Q: The target is aconitate hydratase from Lysinibacillus.

Target sequence: MLNPEQRRLFHKFLILEMAVQSLQRDVSVIENLKMSKVYLPILDKLLKDISHDYYDSKRLLAKEKIRLFKVEKIDEYFSDVQVATAGDDVVLRYANTALKTQVEKLLISHQNKNQALECELPRKS

Starting minibinder: MYEELARAILREPDEERAIAILQRFVRSQGFTMGYEDARAMVRGAKHYADKPSWFIDALENFALMQ

In silico complex, binder last:
Amino acid sequence: MLNPEQRRLFHKFLILEMAVQSLQRDVSVIENLKMSKVYLPILDKLLKDISHDYYDSKRLLAKEKIRLFKVEKIDEYFSDVQVATAGDDVVLRYANTALKTQVEKLLISHQNKNQALECELPRKS
Amino acid sequence: MYEELARAILREPDEERAIAILQRFVRSQGFTMGYEDARAMVRGAKHYADKPSWFIDALENFALMQ
């Protein structure tokens, strides 16, 4: 069983993993577009930033002896996530919409941070 | 408490009123749920009306994601 702090850490890790997987798929799609030279550097930067946070969260989970076994999408409404713990294994049930919303929020947040940094730097055109 | 919420949502035949019930409950717990998330949660709850624990478990995890 996961205490609330451990569950929050696991939720963060899960959202980061889903974001990494989503960005990796987006790179594969965008590589074939006419404007790929414009889009790929943006996605690569975002993927690197998210991947850094993903591996940090994975290390923190390992210290708690928590691991993701499997994500199973049941249908359009719910997914079950199988989690190994120091004790008994746990199944966490998520609303698919909540997972999607959290991934989108995470990606938007990192993209806004990157845009804020560029606005602070002098730009001459 | 989530059990009473699940029953209220399942008893409410009007989707918009059920969404409002859920959003008011979530606000009373100290956080918010956007309309699209609330609509999907209500639809999931009604789709699995015979398994209200699925909605309850998912709502608990939604709350901890905030």

All structures and binding outcomes here are computed predictions, not measurements.

Binder M65, in helix 4, rests against target H11, Y94 and Q102. Is M65->E a gain-of-affinity mutation?

A: No, predicted affinity drops sharply. E65 keeps Q102 and forms a salt bridge with target K105, but leaves H11 and Y94, whose rings probably prefer a nonpolar neighbour. The starting design remains the parent until a variant improves on it.

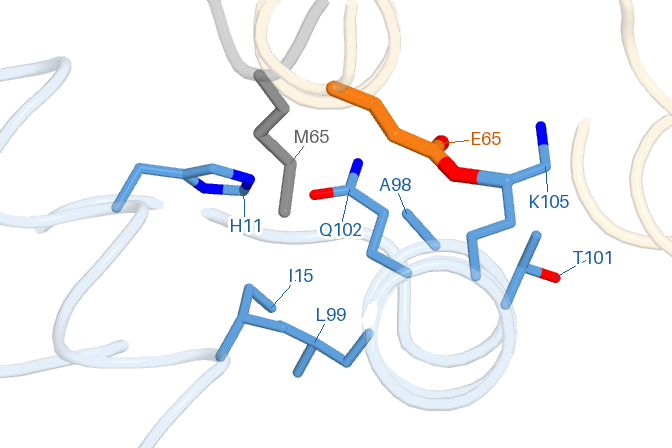
M65->E near target H11, Q102 and K105, with the old side chain gray, the new one orange and target residues blue. Only one of the repeated predictions is pictured each time, with dashes for its possible hydrogen bonds; some don't hold up in repeat predictions, and the text doesn't count them.

Q: Binder D37, in helix 3, hydrogen-bonds to target T97 and T101, while E60, in helix 4, grazes target R7. How does D37->Y/E60->D look for binding?

A: Poor; modelled binding deteriorates greatly, and no reliable complex emerges. Tyrosine may be too bulky to replace aspartate at the two threonines, though either mutation could be responsible.

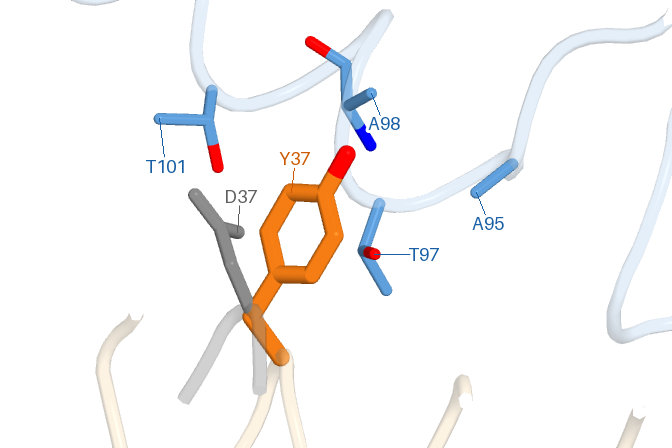
D37->Y beside target T97 and T101.

Q: Binder R43, in helix 3, only brushes target Y77. What happens to affinity with R43->Y?

A: Predicted affinity falls steeply. The binder's placement becomes uncertain, and so slight an original contact does not explain the loss.

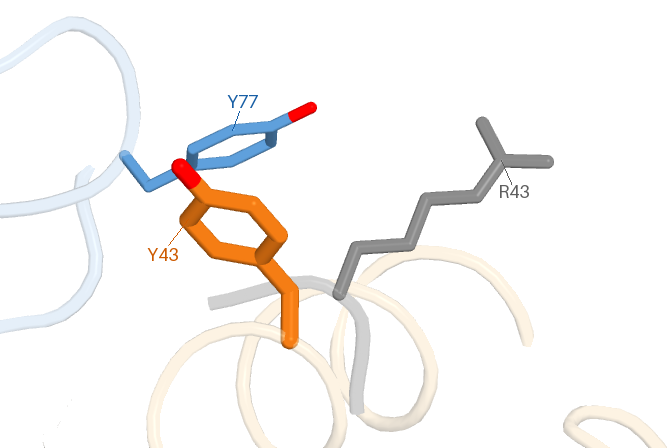
R43->Y beside target Y77.

Q: In binder helix 3, G44 skims target Y77 and F78, and H47 leans on Y77. Does G44->L/H47->L weaken the hold on the target?

A: Yes, the expected hold is much weaker, with no dependable pose. Leucine may not fit where glycine sat, but its effect cannot be separated from losing the histidine.

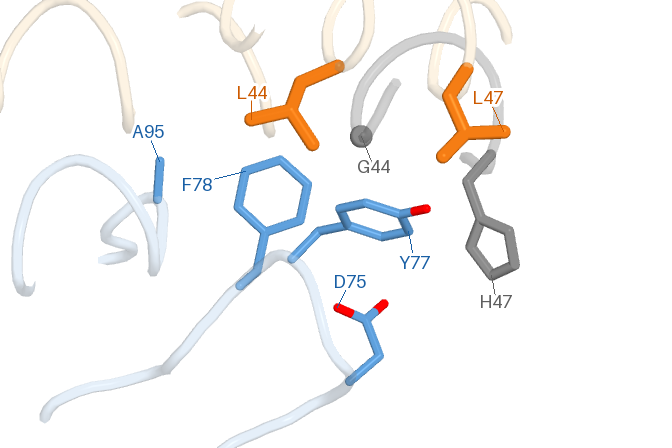
G44->L/H47->L near target D75, Y77 and F78.

Q: Binder loop residue Y48 hydrogen-bonds to target D75 and lies against D75 and F78; M65 meets target H11, Y94 and Q102. Does Y48->E/M65->I cost any binding?

A: Yes, much of the predicted binding is lost, and the pose is unresolved. Glutamate might repel target D75, and branched isoleucine might fit less well than flexible methionine.

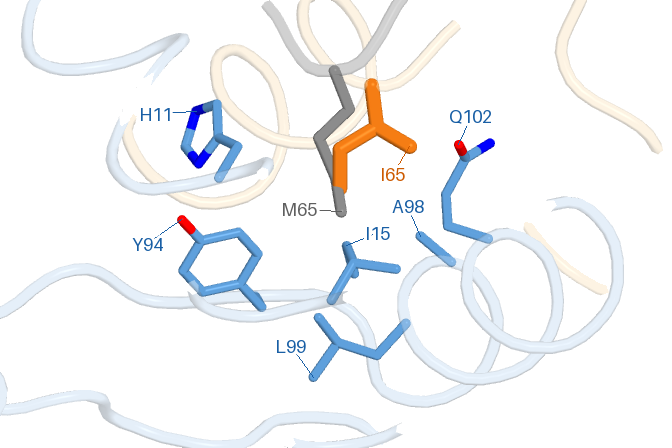
M65->I among target H11, I15, Y94 and Q102.

Q: Binder H47 contacts target Y77, and D57, in helix 4, just reaches target R93. Does H47->N/D57->V favour binding or disfavour it?

A: It strongly disfavours it in the model. N47 leaves Y77 and only grazes target D75, while V57 stays marginal at R93. Binder N61 also loses its hydrogen bond to target R7, and A58 its packing with target Y94 and A95, suggesting a wider shift.

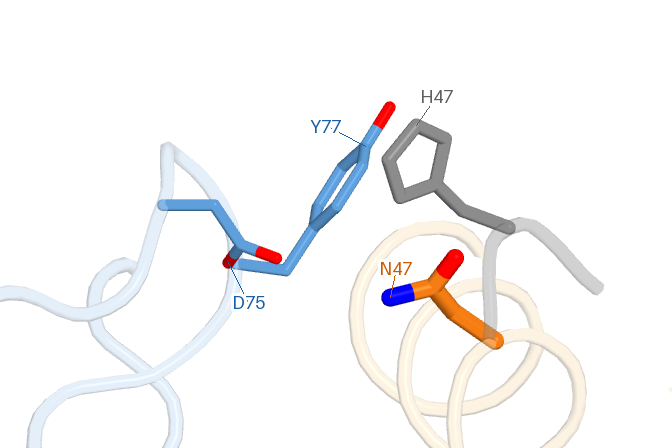
H47->N near target D75 and Y77.

Q: Binder F55, in helix 4, has only glancing contact with target F78. Does F55->V gain affinity?

A: No, computed affinity is far lower, and no trustworthy pose results. The interface contacts do not explain this; the ring may support the binder's own fold.

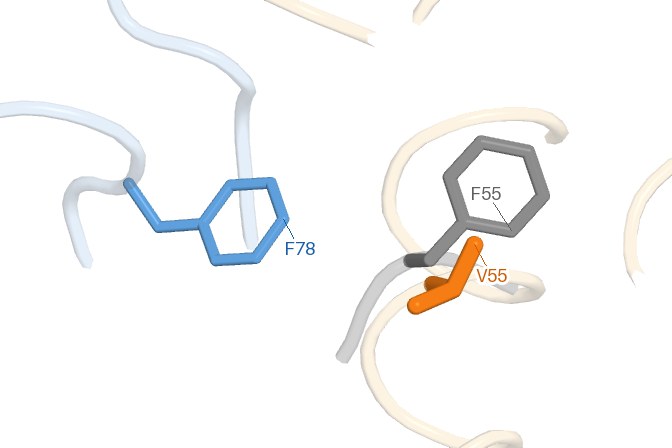
F55->V beside target F78.

Q: Binder W54, in helix 4, lies across target I74, F78 and R93. How does W54->A look?

A: Poor; predicted binding is much worse. A54 retains only R93, and binder A58 and L64 lose some packing too. Alanine seems too short to cover this largely hydrophobic patch.

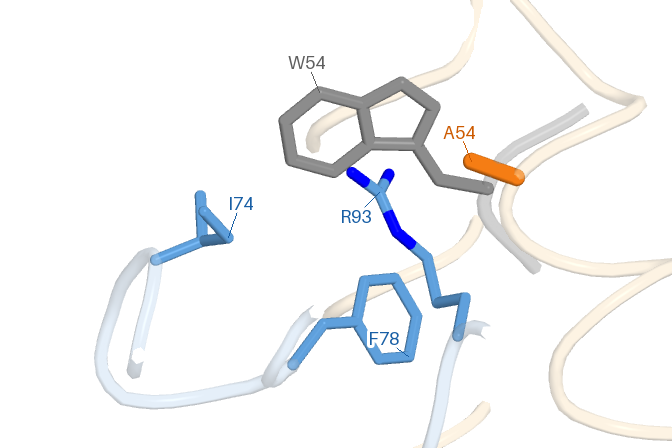
W54->A against target I74, F78 and R93.

Q: In binder helix 4, A58 nestles against target F78, Y94 and A95. N61 touches target H11 and Y94 and hydrogen-bonds to R7 and the R93 backbone. What does A58->E/N61->D do to affinity?

A: Expected affinity plunges, leaving no clear binding mode. Glutamate may bury a charge in a tight space, and aspartate lacks asparagine's side-chain hydrogen-bond donor.

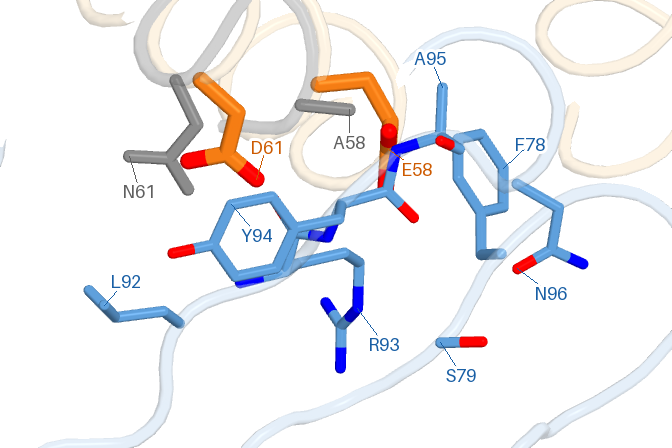
A58->E/N61->D overlaid on the parent's pose, near target F78, R93, Y94 and A95.

Q: Does M65->Q, at the binder's contact with target H11, Y94 and Q102, loosen the hold?

A: Yes, the modelled hold is greatly reduced, and the placement is unreliable. Glutamine is about as long as methionine, so nonpolar character probably matters here as well as reach.

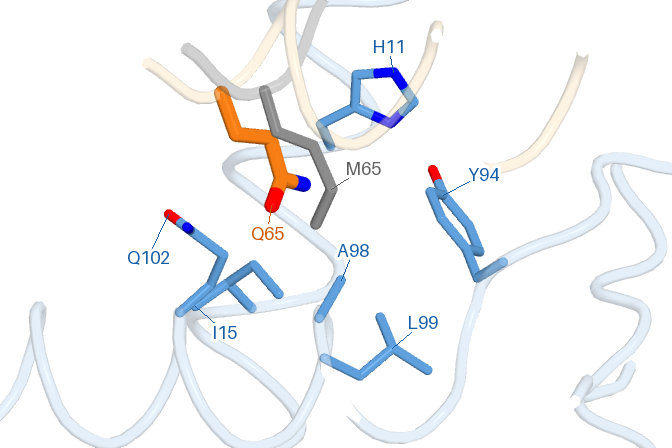
M65->Q among target H11, I15, Y94 and Q102.

Q: Binder F55 skims target F78, while A58 sits against F78, Y94 and A95. Is there a binding cost to F55->A/A58->L?

A: Yes, a large predicted one. A55 makes no consistent target contact, and L58 meets target Y77, F78 and A95. Binder N61 gains contacts with target A95, but D37 loses its hydrogen bond to target T97 and A40 its packing there, as though the binder has shifted.

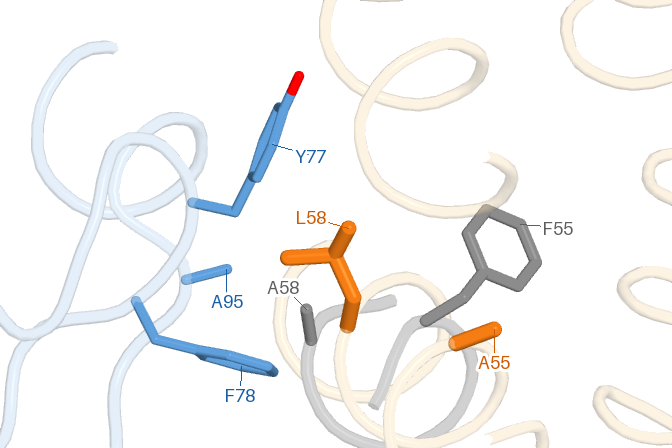
F55->A/A58->L near target Y77, F78 and A95, with the parent overlaid on the new pose.

Q: Does F55->Y, adding a hydroxyl to the binder ring that brushes target F78, favour binding?

A: It heavily disfavours predicted binding, with no settled pose. The contacts offer no explanation, but alongside the valine result, this suggests a site that needs both phenylalanine's size and its lack of polarity.

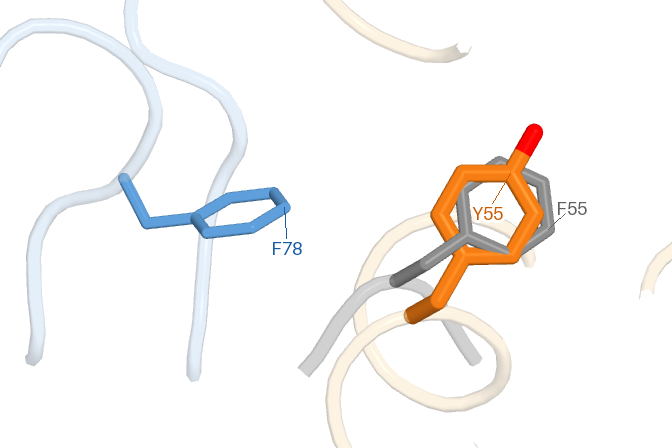
F55->Y beside target F78.

Q: What happens to affinity when R43->V replaces the binder arginine at the edge of target Y77?

A: Computed affinity falls a long way. V43 does pack against Y77, while binder A58 loses target Y94, which hardly accounts for the drop. Since tyrosine also fares badly, arginine's charge or helix-forming tendency may matter.

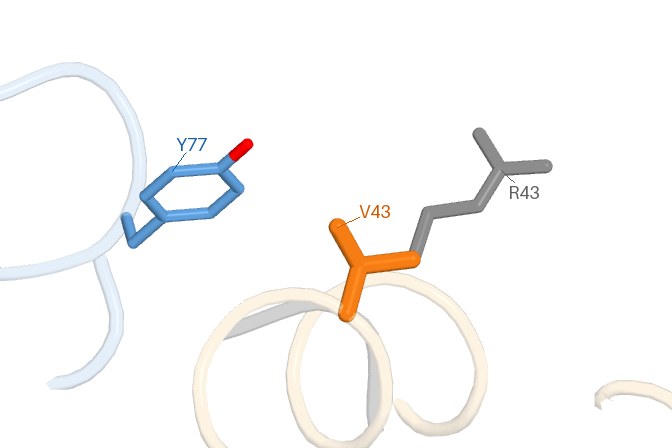
R43->V beside target Y77.

Q: Binder G44 lightly touches target Y77 and F78, and A58 fits against F78, Y94 and A95. Does G44->I/A58->K reduce the hold?

A: Yes, the predicted hold is far weaker, and no convincing complex forms. Both mutations enlarge very small residues, so either could keep the surfaces apart.

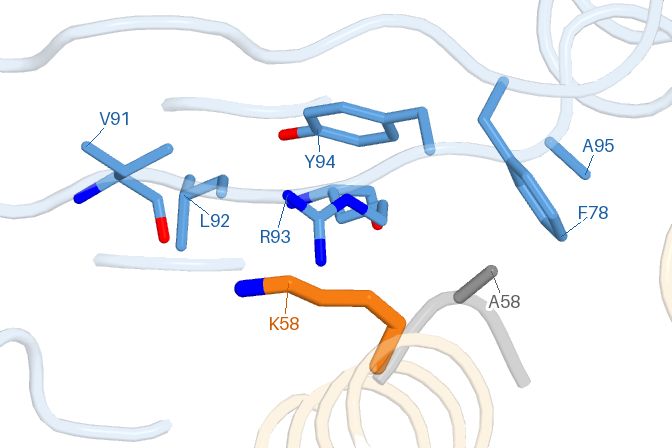
A58->K overlaid on the parent's pose, near target F78, Y94 and A95.

Q: Binder Y48 hydrogen-bonds to target D75 and also rests on F78. Does Y48->I cost anything?

A: Yes, modelled binding suffers severely, and the pose is uncertain. Isoleucine, like the earlier glutamate, lacks the hydroxyl-bearing ring that probably lets tyrosine serve both partners.

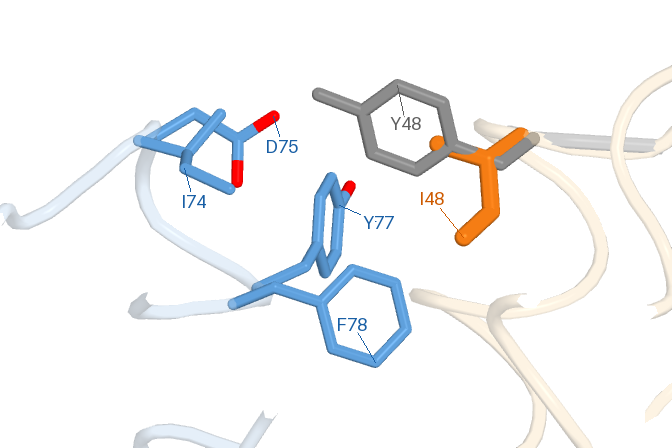
Y48->I overlaid on the parent's pose, near target D75, Y77 and F78.

Q: Does A58->L alone, at the binder's contact with target F78, Y94 and A95, favour binding or disfavour it?

A: It greatly disfavours predicted binding and yields no reliable placement. Every variant with a larger residue here fares badly, suggesting little room between the binder helix and the target strands.

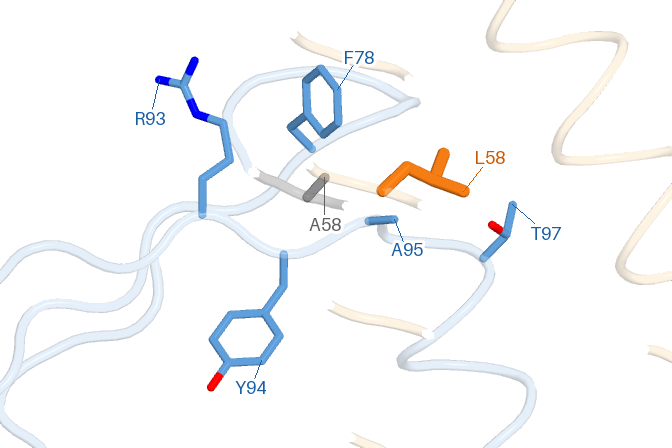
A58->L against target F78, Y94 and A95.

Q: Binder W54 covers target I74, F78 and R93. Is W54->M a gain-of-affinity mutation?

A: Yes, predicted affinity improves, and this variant becomes the parent. M54 keeps F78 and R93, and binder D57 gains a salt bridge with R93, although A58 and N61 lose some packing around target Y94. Methionine may preserve hydrophobic cover that alanine cannot, while leaving R93 room to pair with D57.

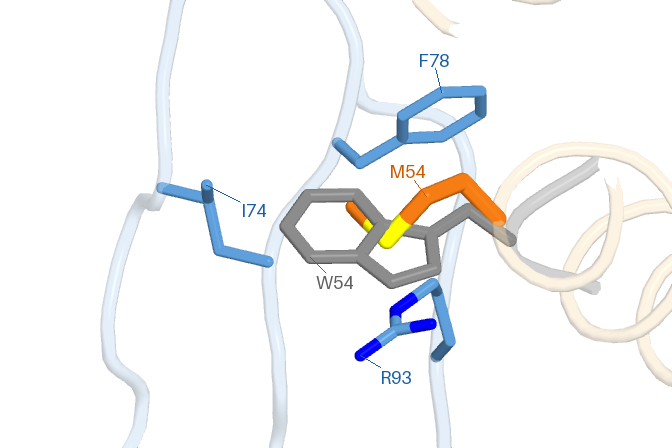
W54->M against target I74, F78 and R93.

Q: In this parent, binder A40, in helix 3, touches target T97, and N61 hydrogen-bonds to target R7 and the R93 backbone. How does A40->E/N61->T look?

A: Promising: modelled binding improves, and both mutations carry forward. E40 still touches T97. T61 gives up R7 but keeps the backbone bond and packs against target R93 and Y94, while binder A58 regains target A95. Threonine's hydroxyl and methyl may suit this strand, though neither mutation is tested alone.

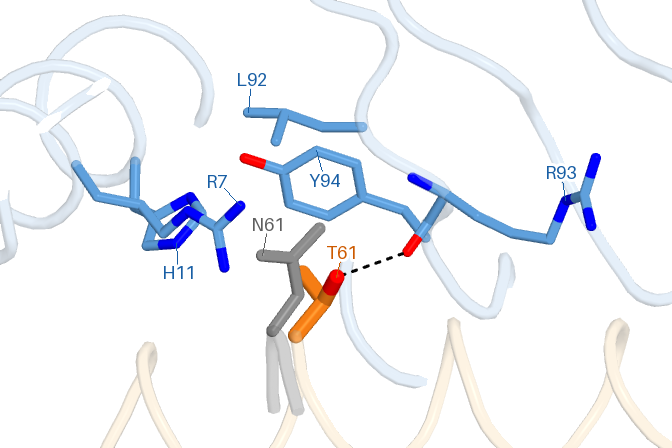
N61->T near target R7, H11, R93 and Y94.

Q: Binder L64, in helix 4, now rests against target R7. What happens to affinity with L64->E?

A: Predicted affinity rises, and the mutation is kept. E64 still lies along R7, adding a salt bridge to it and a hydrogen bond to target H11. These bonds probably outweigh some lost packing elsewhere and a new approach of binder K51 to the like-charged target R93.

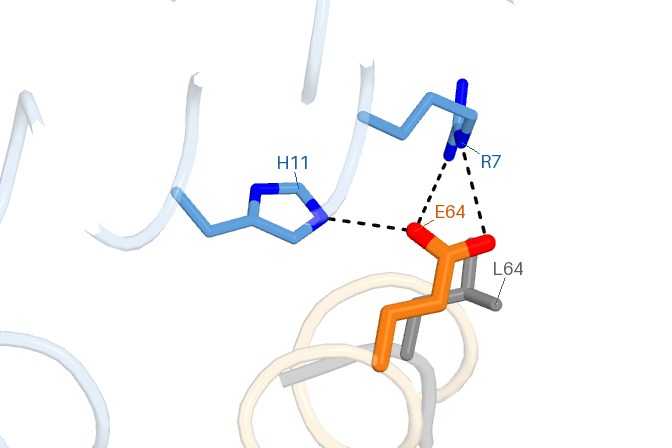
L64->E beside target R7 and H11.

Q: Which design is best overall?

A: The one carrying A40->E/W54->M/N61->T/L64->E. It is predicted to bind far better than the start, with a confidently modelled interface.

Final sequence: MYEELARAILREPDEERAIAILQRFVRSQGFTMGYEDAREMVRGAKHYADKPSMFIDALETFAEMQ

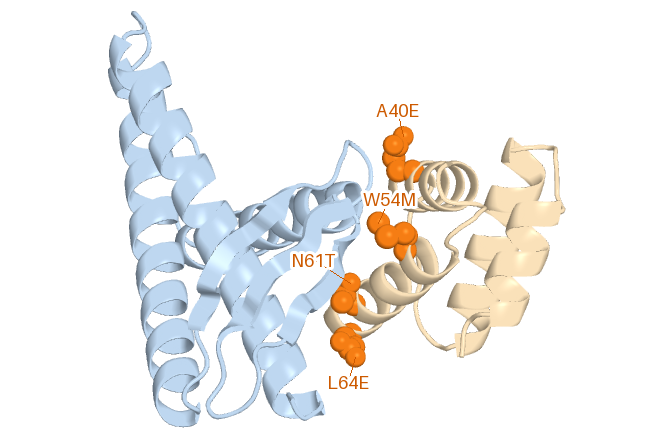
The final complex, with the target pale blue, the binder pale orange and side chains that differ from the start as orange spheres.

Q: What does this target want from a binder?

A: The predictions favour a closely fitting, largely nonpolar face on binder helix 4: flexible M54 against target I74, F78 and R93, small A58 against F78, Y94 and A95, and long M65 against H11, I15, Y94 and Q102.

Around that face, they favour matched polar groups. Binder D57 pairs with target R93, E60 and E64 pair with target R7, and compact T61 hydrogen-bonds to the R93 backbone. Binder D37 bonds to target T97 and T101, with E40 alongside, while Y48 serves target D75 and F78, and R43 and H47 rest on target Y77.

In the binder, they disfavour enlarging A58, cutting position 54 down to alanine, making position 65 polar or removing the Y48 ring. They also favour keeping R43 and F55, despite their sparse starting contacts. Keeping D37, G44 and H47 looks prudent too, though that evidence comes only from paired mutations.